Q: What surface does this minibinder cover on its target, a bacterial RNA polymerase sigma-70 factor of the ECF subfamily?

Target: MFEPERLYDLYFDTVYKVCFLYMKNPEDTKDMVQETFYQMLHKPFNYESDEKTKAWLIVCASNICKNNLKKWWKKQTVSYDEEIGNQVEMSTTDDYANDVYQSVMALEEKYSIPIYLYYYEGYSTIEIAKMLNSKPSTIQTRLAKAREILKMELE

Starting binder: MSEREERYIEAHVRFASRFLEDISGGLSEEELEELREELVRVLREPGVDKKDVLRYFVRRYIR

Structure prediction before any mutation:
Amino acid sequence: MFEPERLYDLYFDTVYKVCFLYMKNPEDTKDMVQETFYQMLHKPFNYESDEKTKAWLIVCASNICKNNLKKWWKKQTVSYDEEIGNQVEMSTTDDYANDVYQSVMALEEKYSIPIYLYYYEGYSTIEIAKMLNSKPSTIQTRLAKAREILKMELE
Amino acid sequence: MSEREERYIEAHVRFASRFLEDISGGLSEEELEELREELVRVLREPGVDKKDVLRYFVRRYIR
């Protein structure tokens, strides 16, 4: 059954993690999370299952973040990676500081989002390609690169 | 243990087991079960650094 409060409690952490992988700082992440759940409440939504709702939220959050970053890139003259990277490290909670997720967060989103969806959320490369409007071969290549980067960091 | 903490541990076991299987070139069904059981046990210990746990298992399976 579609119960917004239950779905928010169930998927807040997932949506937060996806948004954080794009935005790299807590303040922008919170804004993107709020917008994501706002859209769930206000767009026509055909609830079928919790699992399909999770996938919808991930796609929604990804699109919101991508659109926001396009606006920032066009309007900003400040180095994105330098400032946001510093804020991310200073604002990270203990959970993120001592977690392999911190290593995933350090990757560019073209790598970090596929590896998160594949390993943390358990989606197939075909599913991830559909969610991100990409080719499965592109997702496979990005996963292979992400695995090598993480393997070298953990050795 | 809270419901959030249980999901957190489950997510890390899922990540670690899948990642280790991929970088090792495959694990037997017995090796996977042993790995999952050990990961659950270690990740439930208070104060454990979960990145150090994964590093330990990466080094064990990449030889």

A: It covers a mostly helical patch. The target's Val100, Val104, Tyr119, Tyr120, Leu150 and Leu154 offer hydrophobic surface, bordered by charged residues such as Asp99, Arg147 and Lys151. The binder meets it with helices 1 and 3. All structures and binding changes here are computed, not measured.

Q: Each round alters the parent, the best binder so far. What does the swap p.Arg18Trp in helix 1 do?

A: Predicted binding is reduced. Arg18 hydrogen-bonds to the backbone of target Tyr118 and rests against target Tyr119. The tryptophan variant cannot be placed reliably, perhaps because a rigid ring cannot match arginine's flexible, polar reach.

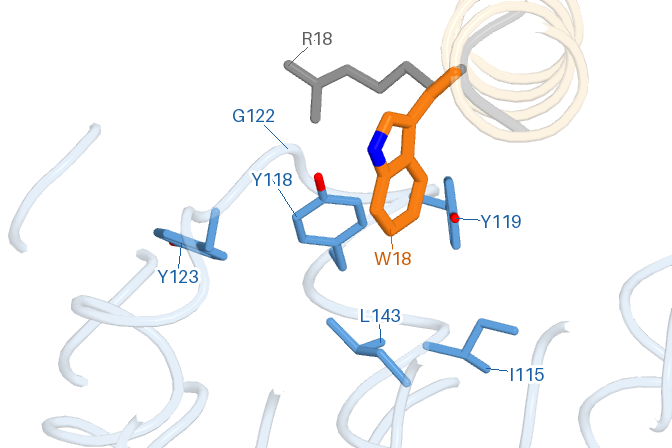
p.Arg18Trp is overlaid on the parent's pose near target Tyr118 and Tyr119, with the old side chain gray, the new one orange and target residues blue. In every panel, a dashed line is a polar contact in that particular model; the discussion ignores those that don't recur across predictions.

Q: And p.Ile62Ser, at the end of helix 3?

A: That brings a predicted gain and becomes the parent. Ile62 lies against target Lys151, whereas serine hydrogen-bonds to target Glu155, so a small hydroxyl seems to suit this charged edge. The binder's Phe15 and Phe19 also pick up target Leu150 and Lys151, respectively.

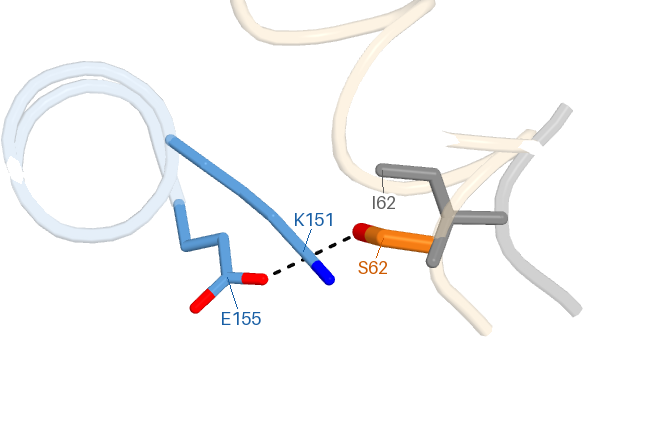
p.Ile62Ser is shown with target Lys151 and Glu155.

Q: What about p.Arg14Met with p.Leu54Met?

A: Predicted binding is essentially unchanged, so the parent stays. Met14 gives up arginine's hydrogen bond to the backbone of target Tyr120, while Met54, in helix 3, covers target Val100 and Leu154 as leucine does. Binder Tyr8 gains a bond to the backbone of target Asp95, so effects may offset each other.

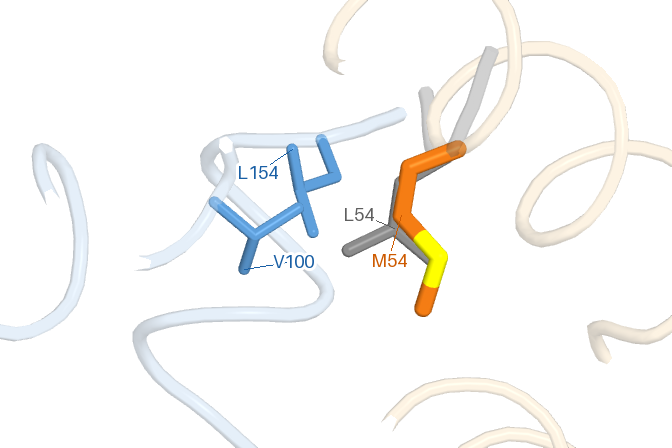
p.Leu54Met is shown with target Val100 and Leu154.

Q: How do p.Arg59Glu and p.Ser62Asn fare together?

A: The pair ranks lower. In the parent, both helix 3 positions touch target Glu155, but the variant's placement is uncertain. Glu59 could repel that acid, though either swap may be responsible.

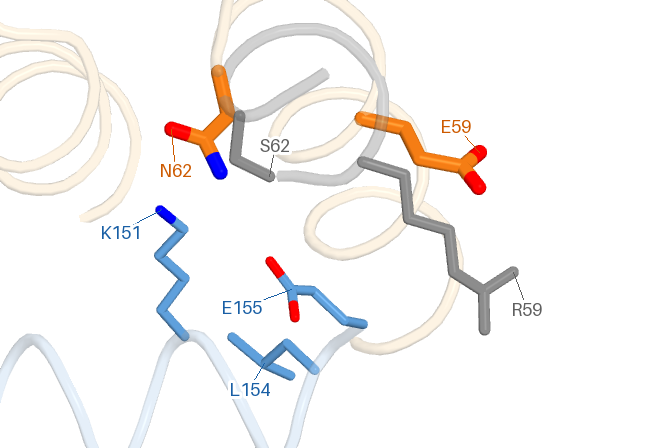
p.Arg59Glu and p.Ser62Asn are overlaid on the parent's pose near target Lys151, Leu154 and Glu155.

Q: What happens with p.His12Asn in helix 1?

A: It ranks about level and is not kept. His12 sits against target Asp99 and Val100, which the smaller asparagine only grazes. A new contact between binder Asp49 and target Asn98 may compensate.

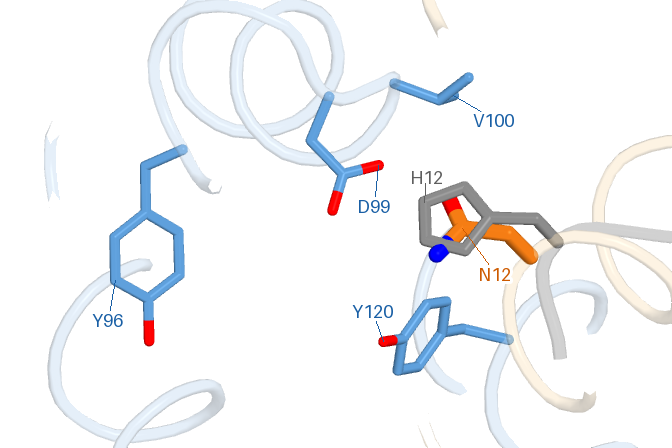
p.His12Asn is shown with target Asp99, Val100 and Tyr120.

Q: And p.Tyr8Arg together with p.His12Asn?

A: This is a large predicted gain, and both swaps carry forward. Position 8 moves from target Tyr96 to target Asp99, whose charge complements arginine. Asn12 now hydrogen-bonds with target Tyr101 and Tyr120. Since Asn12 alone changes little, Arg8 appears to matter, either by itself or in partnership with it.

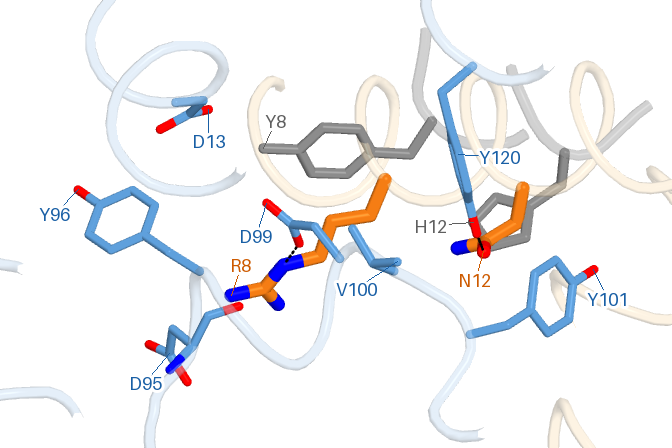
p.Tyr8Arg and p.His12Asn are shown with target Tyr96, Asp99, Tyr101 and Tyr120.

Q: What does p.Arg59Tyr do?

A: Predicted binding is sharply reduced. Arg59 leans on target Glu155 and hydrogen-bonds to its backbone, while tyrosine finds no lasting partner. The target's acidic chain end probably prefers a long, positive side chain.

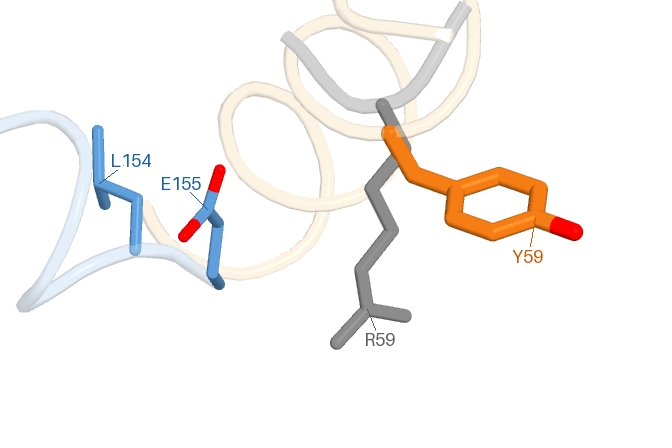
p.Arg59Tyr is shown with target Leu154 and Glu155.

Q: And p.Arg63Tyr, at the binder's C-terminus?

A: It ranks far lower. Neither residue consistently touches the target, and binder Leu54 even gains contact with target Val100, so the contacts do not explain the drop.

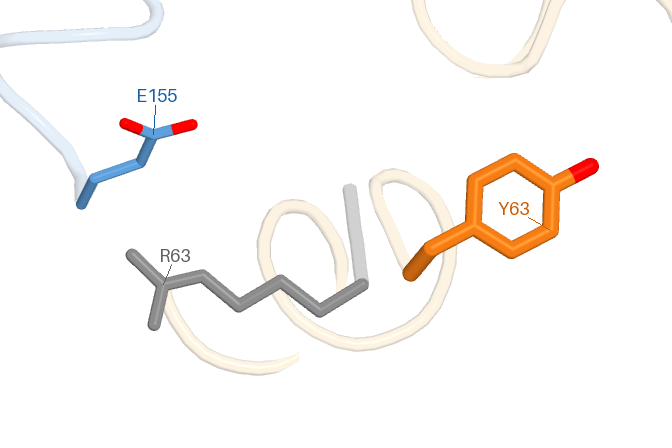
p.Arg63Tyr is shown with target Glu155.

Q: What about p.Arg14Ile with p.Arg55Gln?

A: The result is a predicted loss. Ile14 cannot make arginine's bond to the backbone of target Tyr120. Gln55, in helix 3, preserves both the packing and the backbone bond at target Leu154. Both swaps remove positive charge, but their effects cannot be separated.

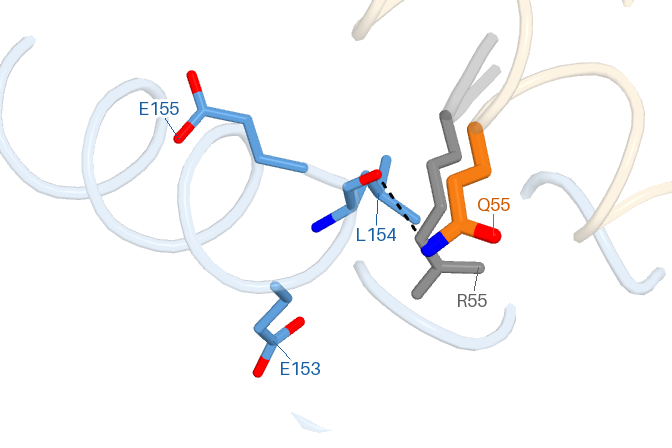
p.Arg55Gln is shown with target Glu153, Leu154 and Glu155.

Q: How do p.Arg8Met and p.Asn12Ile fare?

A: Together they rank lower. Met8 leaves target Asp99, and Ile12 trades the bonds with target Tyr101 and Tyr120 for a faint touch on target Val100. This stretch of helix 1 seems to need some polar character.

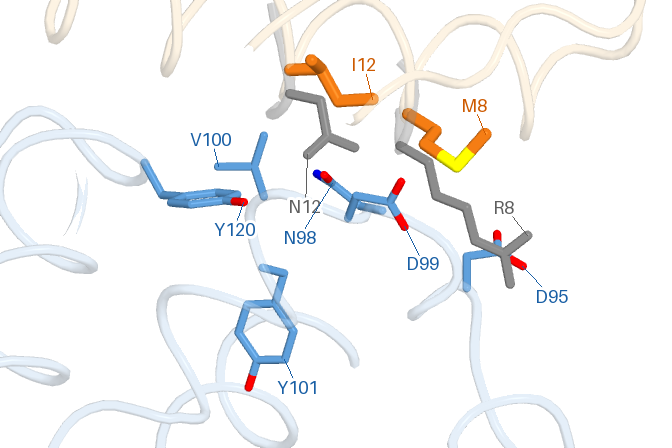
p.Arg8Met and p.Asn12Ile are shown with target Asp99, Val100, Tyr101 and Tyr120.

Q: What does p.Lys51Val do, early in helix 3?

A: Predicted binding is greatly improved, making this the parent. Lys51 rests on target Leu154, whereas valine only brushes it and the target's Asp99 to Ser103 stretch. The benefit may be indirect: binder Arg8 gains a hydrogen bond to the backbone of target Asn98, and Asn12 gains one to target Asp99. A shorter side chain may let helix 1 settle better.

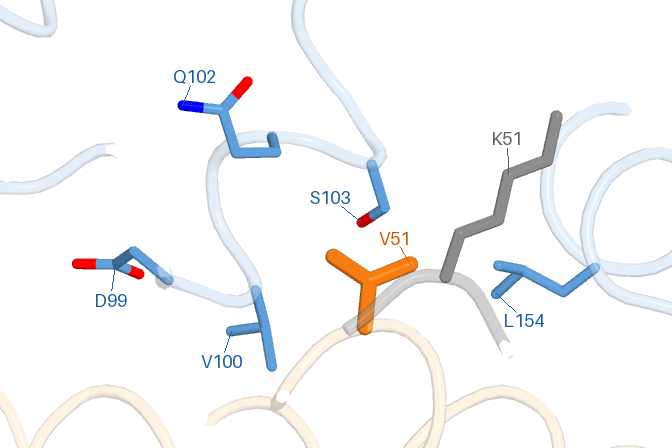
p.Lys51Val is shown with target Asp99, Val100, Gln102, Ser103 and Leu154.

Q: And p.Arg14Leu with p.Phe15Thr?

A: A large predicted loss follows, with no dependable placement for the variant. In the parent, Arg14 bonds to the backbone of target Tyr120, and Phe15 nestles among target Val100, Val104, Tyr119, Tyr120 and Leu150. Threonine is probably too small for that hydrophobic space, although Leu14 may contribute.

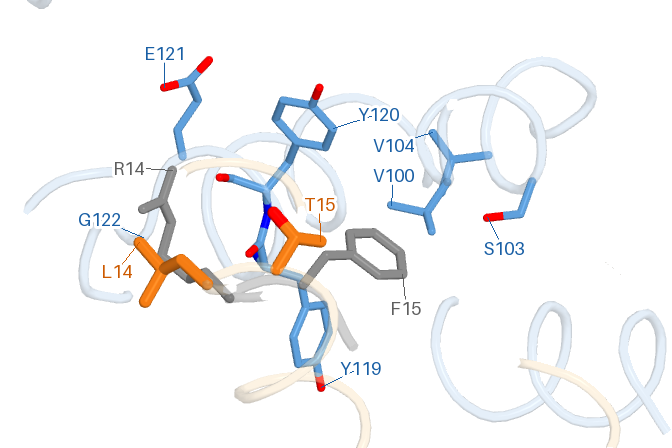
p.Arg14Leu and p.Phe15Thr are overlaid on the parent's pose near target Val100, Val104, Tyr119 and Tyr120.

Q: What about p.Leu20Ala in helix 1?

A: The variant ranks far lower. Neither side chain holds onto the target, yet binder Arg8, Phe15 and Arg18 lose contacts with target Asn98, Leu150 and Gly122, respectively. Leu20 may brace the binder's own fold, keeping this helix in position.

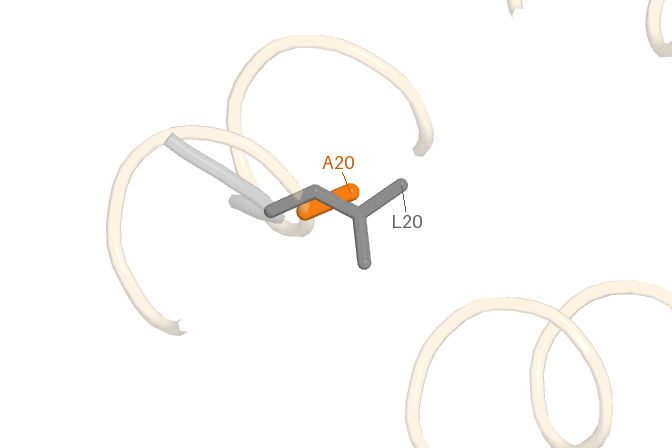
p.Leu20Ala is shown with no target residue near enough to draw.

Q: What comes of p.Asn12Ser with p.Phe19Ile?

A: Predicted binding is strongly reduced. Ser12 keeps the bond to target Asp99 but loses target Val100. Ile19, also in helix 1, touches target Ile115 and Tyr119 but misses target Arg147, Leu150 and Lys151, which the broader ring reaches. Binder Arg8 also loses its hold. Either swap could be the cause.

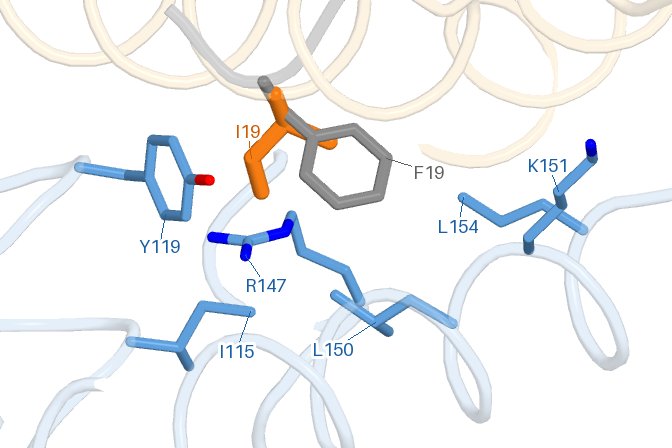
p.Phe19Ile is shown with target Ile115, Tyr119, Arg147, Leu150 and Lys151.

Q: And p.Asn12Ser with p.Ser62His?

A: This too ranks far lower. Ser12 again retains only its bond to target Asp99, and binder Arg8 stops packing there. The bulkier His62 loses serine's bond to target Glu155. Ser12 is common to both losses, which makes it suspect without isolating it.

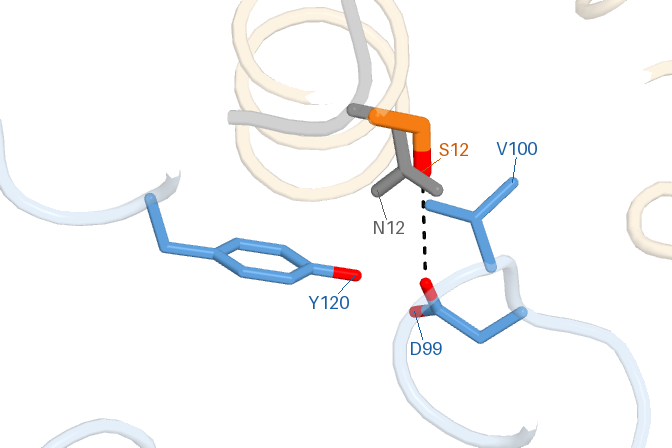
p.Asn12Ser is shown with target Asp99, Val100 and Tyr120.

Q: What does p.Lys50Ala do, at the start of helix 3?

A: Predicted binding is about the same, and the parent stands. Both residues lie against target Asn98 and Asp99 and bond to Asn98 through their own backbone, so lysine's charged tip seems dispensable.

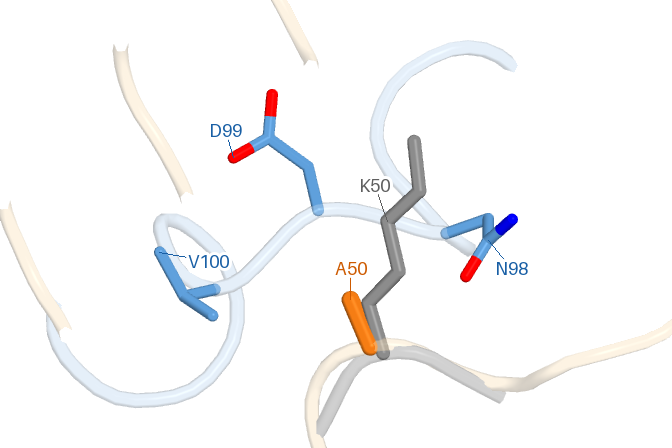
p.Lys50Ala is shown with target Asn98, Asp99 and Val100.

Q: And p.Leu43Phe in helix 2?

A: There is no clear predicted change, so it is not kept. Phenylalanine reaches target Val100, which leucine does not, but binder Phe15 and Leu54 already cover that residue, perhaps leaving little to gain.

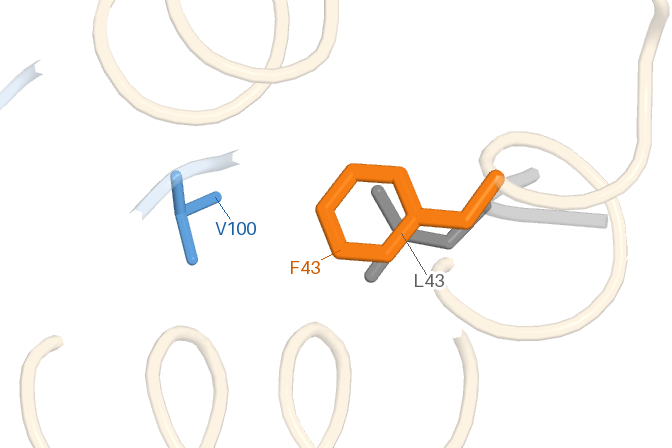
p.Leu43Phe is shown with target Val100.

Q: Which design is best overall?

A: The one carrying p.Tyr8Arg, p.His12Asn, p.Lys51Val and p.Ile62Ser. It ranks far higher than the start, and its interface is confidently modelled.

Final binder: MSEREERRIEANVRFASRFLEDISGGLSEEELEELREELVRVLREPGVDKVDVLRYFVRRYSR

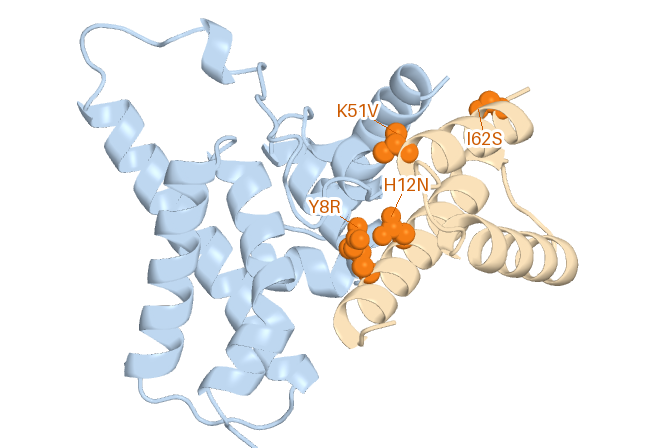
The final complex has the target in pale blue, the binder in pale orange and the changed side chains as orange spheres.

Q: So what does this target want from a binder?

A: The predictions favor a hydrophobic center with polar edges. Aromatic rings at binder positions 15 and 19, with Leu54 and Val58, cover the target's patch around Val100, Tyr119, Leu150 and Leu154, though the case for each ring rests on paired swaps. At one edge, binder Arg8 forms a salt bridge with target Asp99, and Asn12 adds hydrogen bonds. At the other, target Glu155 suits a positive side chain at 59 and a small hydroxyl at 62. Binder Arg18 bonds to the target's backbone, and position 51 does better with compact valine than with lysine.

The predictions argue against the bulky rings tried at 18, 59 and 63, and against making both 8 and 12 hydrophobic. They also favor keeping binder Leu20, even though it makes no lasting contact with the target.